The target is a toxin from Gammaproteobacteria, or possibly one domain of it: MRFNVSREALEDLRAIGRYTQKIWGAAQRRKYLNGLDERFRFLATNPLISPLRAEFSPPVRIHHHDSHLIVYLVEDTHITIIRVLHGSMDIEAHLDN

The starting antibody Fv, numbered sequentially along each chain, is: VH: EVQLVESGGGLVQPGGSLRLSCAASGFTLKKYKMSWVRQAPGKGLEWVSVIESKSNTYYADSVKGRFTISRHNSKNTLYLQMNSLRAEDTAVYYCARDRGEPDVWGQGTTVTVSS VL: DIVMTQSPSFLSASVGDRVTITCRASQGIIFLLAWYQQKPGKAPKLLIYAASYLESGVPSRFSGSGSGTEFTLTISSLQPEDFATYYCQQYFDFSPLTFGQGTKLEIK

All structures and binding effects here come from computation, not measurement.

Light-chain Ile30, in CDR-L1, rests against target Asn34 and Asp37. How does changing Ile30 to Tyr affect the starting design? It probably binds far worse. The model finds no reliable way to dock the variant, perhaps because a large ring does not fit this close to the target helix.

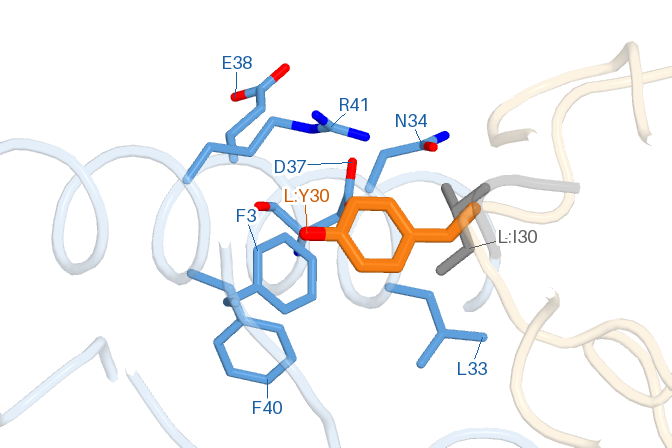
Light-chain Ile30 to Tyr is shown near target Asn34 and Asp37, with the old side chain gray, the new one orange and target residues blue. Only one of the repeated predictions is pictured each time, with dashes for its possible hydrogen bonds; the discussion ignores those that don't recur across predictions.

Heavy-chain Arg99, in CDR-H3, lies against target Arg7 and forms a salt bridge with target Glu11. What is the net effect of Arg99 to Asn? A predicted loss in binding. Asn only grazes those residues, and likely lacks the length and charge to engage them.

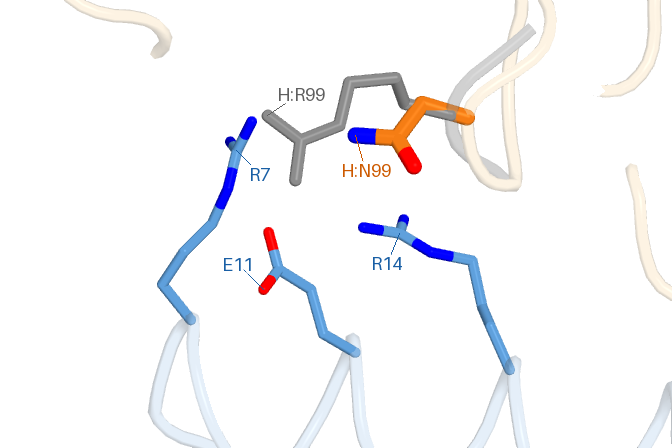
Heavy-chain Arg99 to Asn is shown with target Arg7, Glu11 and Arg14.

Light-chain Phe31, in CDR-L1, nestles among target Phe3, Val5, Leu13, Asp37 and Phe40. Does Phe31 to Leu make the binder stick better? No, predicted binding is far worse, and no dependable pose emerges. Leu is hydrophobic too, but this largely nonpolar pocket seems to need a broad, flat ring.

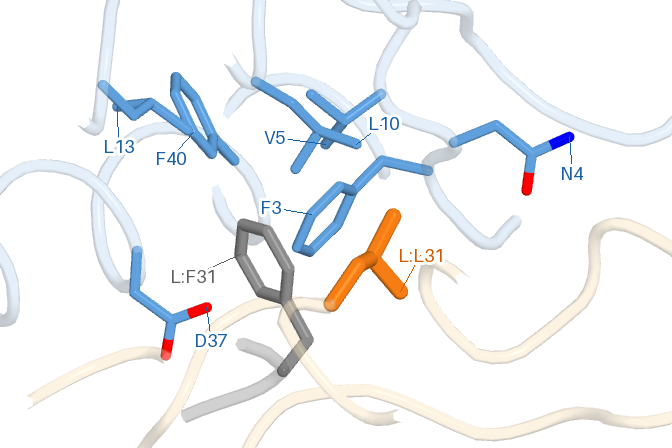
Light-chain Phe31 to Leu is shown with target Phe3, Val5, Leu13 and Phe40.

Heavy-chain Glu52, in CDR-H2, lies along target Arg18 and pairs with its charge. Where does Glu52 to Asp stand relative to the best design so far? Behind it, in the prediction. Asp makes no lasting contact with the target, and light-chain Tyr49 loses touch with target Arg7. The charge is unchanged, so the likely problem is shorter reach.

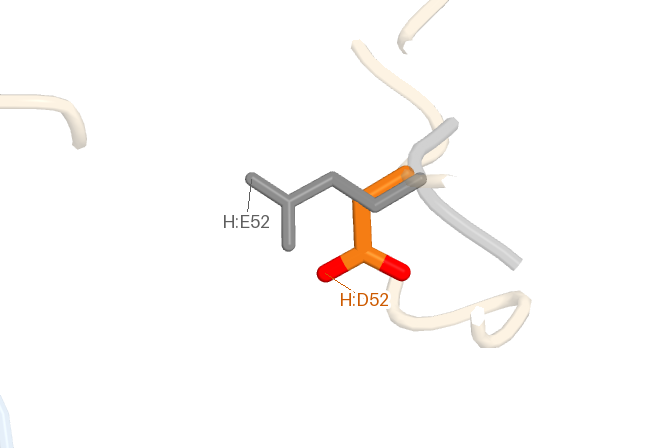
Heavy-chain Glu52 to Asp is shown, with no target residue close enough to be drawn.

Back at light-chain Ile30, beside target Asn34 and Asp37, how does Ile30 to His compare? It probably falls far short of the best design so far, and its placement on the target is uncertain. His is smaller than Tyr, yet a rigid, polar ring still appears a poor substitute for a compact aliphatic side chain.

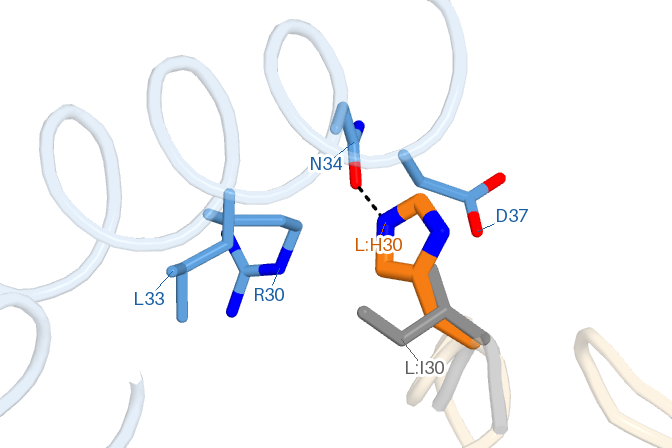
Light-chain Ile30 to His is shown with target Leu33, Asn34 and Asp37.

Heavy-chain Arg99 spans target Arg7 and Glu11. What is the net effect of Arg99 to Thr? Binding is expected to weaken. Thr scarcely reaches either residue, and light-chain Ser67 loses its hydrogen bond to target Arg41. As with Asn, a short neutral side chain seems unable to do the job.

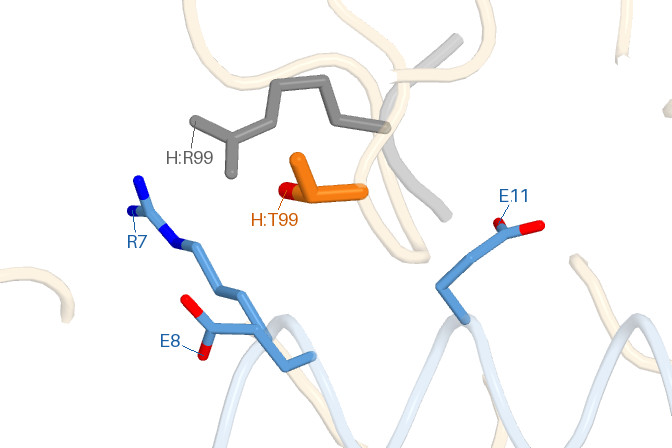
Heavy-chain Arg99 to Thr is shown with target Arg7, Glu8 and Glu11.

In CDR-H3, heavy-chain Asp98 forms a salt bridge with target Arg14, and its neighbor Arg99 forms one with target Glu11. Do Asp98 to Lys and Arg99 to Gly together improve binding? No, the prediction is far worse, with no trustworthy pose. Lys may be repelled by the target's arginines, and Gly gives up a whole side chain, but their shares of the loss cannot be separated.

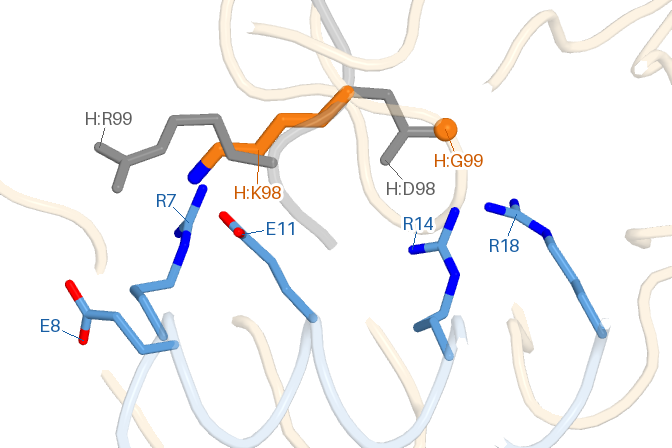
Heavy-chain Asp98 to Lys and Arg99 to Gly are shown with target Arg7, Glu11, Arg14 and Arg18.

Light-chain Ala50, in CDR-L2, touches target Leu10, while light-chain Phe94, in CDR-L3, leans on target Arg18. Where does a variant with Ala50 to Arg and Phe94 to Arg stand? Far behind in predicted binding, and the model cannot settle on a complex. Crowding at target Leu10 and repulsion from target Arg18 are both plausible, though neither is tested alone.

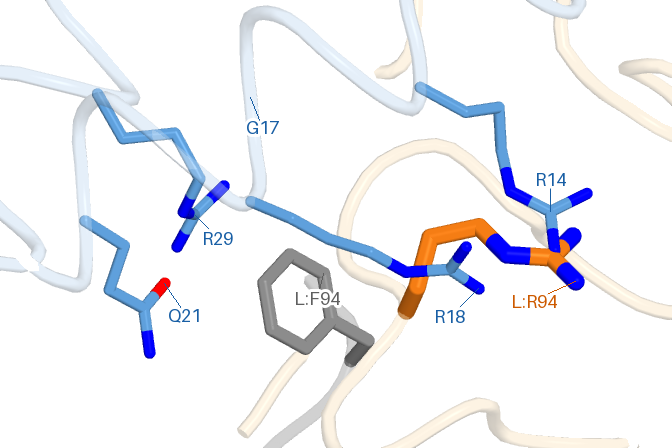
Light-chain Phe94 to Arg is shown with target Arg14, Arg18 and Gln21.

With light-chain Phe94 still against target Arg18, how does Phe94 to Tyr affect the binder? It probably underperforms the best design so far. Tyr keeps that contact, while the distant hydrogen bond from light-chain Ser67 to target Arg41 disappears. The local contacts do not explain the loss.

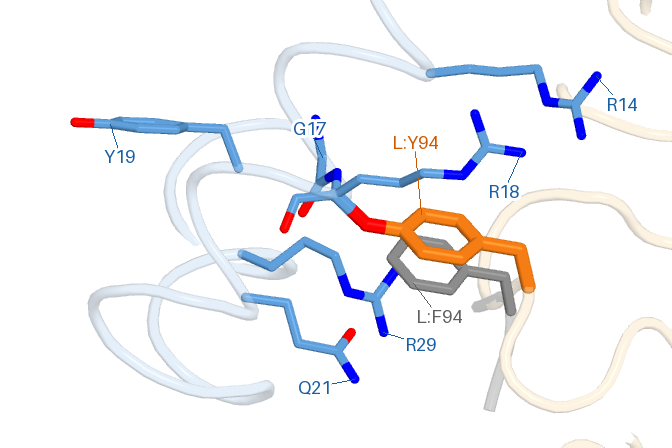
Light-chain Phe94 to Tyr is shown with target Gly17, Arg18 and Gln21.

Heavy-chain Lys33, in CDR-H1, holds a positive charge close to target Arg18, and heavy-chain Glu101, in CDR-H3, forms a salt bridge with target Arg7. What is the net effect of Lys33 to Asp with Glu101 to Asp? A predicted gain, and both changes are carried forward. Asp33 now pairs with target Arg18, and Asp101 keeps the bridge to target Arg7. Heavy-chain Val50 and Tyr58 also come to touch target Arg18 and Lys22, respectively. Turning repulsion into attraction is an appealing explanation, but the credit belongs to the pair.

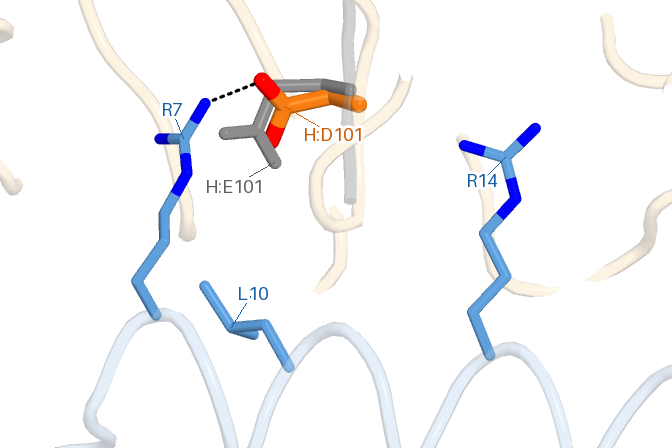
Heavy-chain Glu101 to Asp is shown with target Arg7, Leu10 and Arg14.

Light-chain Glu55, in CDR-L2, also forms a salt bridge with target Arg7. Does Glu55 to Asp help the binder hold on? No, predicted binding stays roughly where it was, and Glu is kept. Asp has no consistent target contact, and heavy-chain Arg99 loses a backbone hydrogen bond to target Arg7. The bridge may be dispensable because heavy-chain Asp101 already pairs with that arginine.

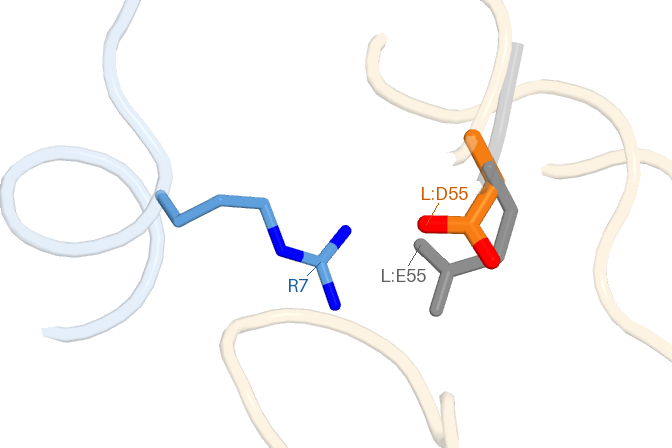
Light-chain Glu55 to Asp is shown with target Arg7.

Heavy-chain Arg99 now bridges to target Glu8 and Glu11 while lying against target Arg7, despite their like charges. Light-chain Asp93, in CDR-L3, pairs with target Arg29 and hydrogen bonds to target Gln21. Where do Arg99 to Gln and Asp93 to Lys leave the design? Far behind, by prediction, with no credible docking. One change removes a complementary charge and the other reverses one, so either or both could be responsible.

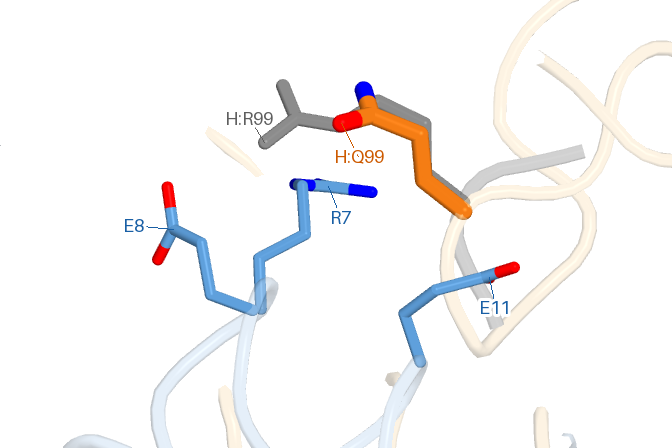
Heavy-chain Arg99 to Gln is shown with target Arg7, Glu8 and Glu11.

Heavy-chain Gly100, in CDR-H3, hydrogen bonds through its backbone to target Arg14, and light-chain Ile30 sits against target Asp37. How do Gly100 to Glu and Ile30 to Arg together affect binding? The variant probably does far worse, and its pose is unresolved. Each new charge has a possible partner nearby, but there may be no room for these long side chains. Neither can be blamed individually.

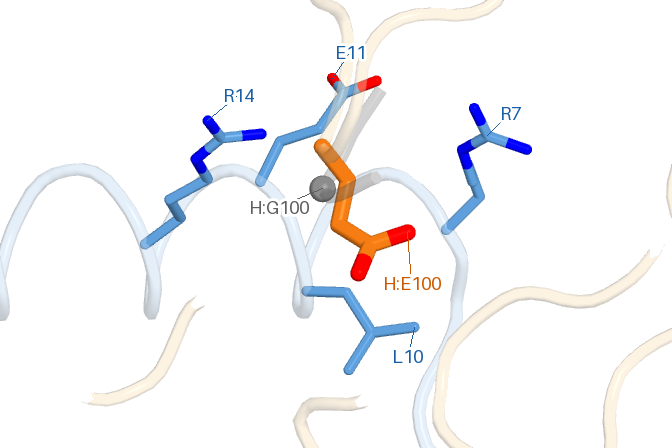
Heavy-chain Gly100 to Glu is shown with target Arg7, Leu10, Glu11 and Arg14.

Light-chain Phe31 fills the pocket lined by target Phe3, Val5, Leu13 and Phe40. What is the net effect of Phe31 to Tyr? A loss in computed binding, though milder than the one Leu caused earlier. Tyr still meets target Phe3 and Val5 but no longer Leu13 or Phe40. Heavy-chain Arg99 also leaves target Arg7, and light-chain Phe94 leaves target Gly17. The hydroxyl likely keeps the ring from seating fully in nonpolar surroundings.

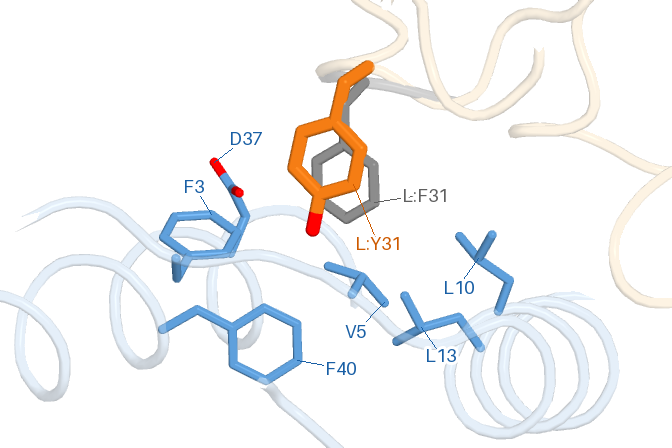
Light-chain Phe31 to Tyr is shown with target Phe3, Val5, Leu13 and Phe40.

Light-chain Asp93 holds target Arg29 by a salt bridge and target Gln21 by a hydrogen bond. Does Asp93 to Trp tighten binding? No, it is predicted to make binding far worse. Trp rests on target Arg30 instead. Light-chain Tyr91 gains a backbone hydrogen bond to target Arg29, while light-chain Phe94 loses contact with target Gly17. The new contacts apparently cannot replace a well-placed acid.

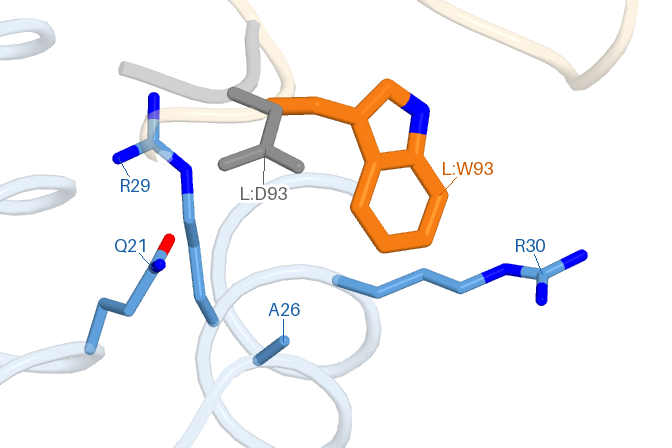
Light-chain Asp93 to Trp is shown with target Gln21, Arg29 and Arg30.

Heavy-chain Glu52 still lies along target Arg18 in a salt bridge. Where does Glu52 to Trp stand against the best design so far? Ahead of it in predicted binding, so Trp is carried forward. The ring lies against target Arg18 and the binder shifts its pose. New salt bridges join heavy-chain Asp33 to target Arg14 and light-chain Asp93 to target Arg30, while heavy-chain Val50 and Tyr58 lose their contacts with target Arg18, and Tyr58 also with target Lys22. Aromatic rings pair well with arginine, and heavy-chain Asp33 already supplies a negative charge. Together with the Asp result, this suggests that reach and contact area matter more than charge at position 52.

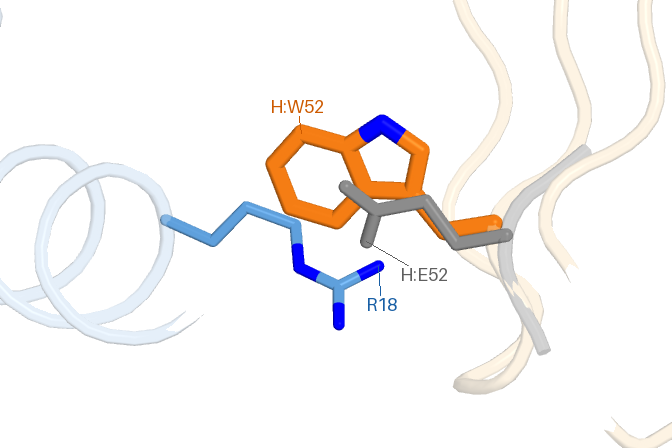
Heavy-chain Glu52 to Trp is shown with target Arg18.

Light-chain Tyr53, in CDR-L2, lies over Asn4 and Val5 on a target strand, hydrogen bonding to Asn4 and to the backbone of Val5. How does Tyr53 to Gln compare? It probably outperforms the best design so far, and is kept. Gln still touches both residues and retains the backbone bond, though not the bond to target Asn4. Light-chain Glu55 also regains its salt bridge with target Arg7. A slimmer, flexible amide may fit the strand more easily, but the contacts only partly explain the gain.

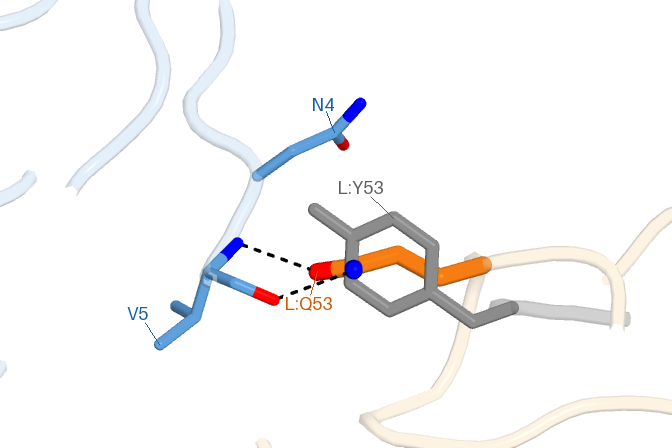
Light-chain Tyr53 to Gln is shown with target Asn4 and Val5.

The best design overall carries heavy-chain Lys33 to Asp, Glu52 to Trp and Glu101 to Asp, plus light-chain Tyr53 to Gln. It is predicted to bind far better than the start, with a confidently modelled interface: VH: EVQLVESGGGLVQPGGSLRLSCAASGFTLKKYDMSWVRQAPGKGLEWVSVIWSKSNTYYADSVKGRFTISRHNSKNTLYLQMNSLRAEDTAVYYCARDRGDPDVWGQGTTVTVSS VL: DIVMTQSPSFLSASVGDRVTITCRASQGIIFLLAWYQQKPGKAPKLLIYAASQLESGVPSRFSGSGSGTEFTLTISSLQPEDFATYYCQQYFDFSPLTFGQGTKLEIK

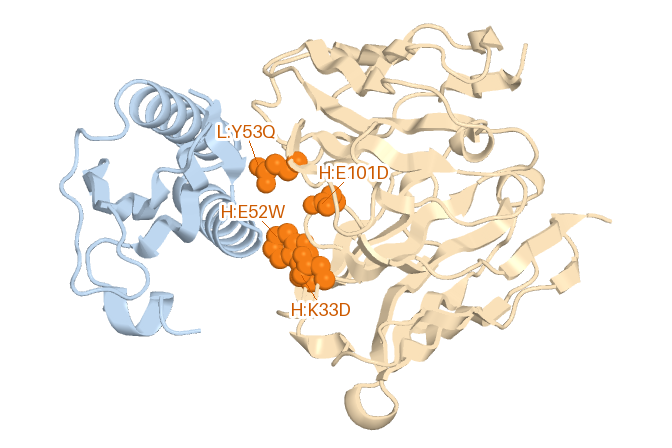
The final complex is shown with the target pale blue, the binder pale orange and the side chains that differ from the start as orange spheres.

For this target, the predictions favor a nonpolar anchor backed by well-placed charges. Phe at light-chain 31 fills the pocket of target Phe3, Val5, Leu13 and Phe40, and compact Ile at light-chain 30 fits the helix beside it. The target's arginines mostly suit acids: Asp at heavy-chain 33 for Arg14 and Arg18, Asp at heavy-chain 101 for Arg7, and Asp at light-chain 93 for Arg29 and Arg30. Heavy-chain 99 is the exception, where a long, positive Arg reaches target Glu11. Trp at heavy-chain 52 covers target Arg18, Gln at light-chain 53 bonds to the backbone of target Val5, and Phe is preferred to Tyr at light-chain 94.

The predictions argue against rings at light-chain 30, Leu or Tyr at light-chain 31, short side chains at heavy-chain 52 and 99, and giving up the acid at light-chain 93. Adding positive charge against this arginine-rich face also looks unfavorable, though that evidence comes only from paired changes.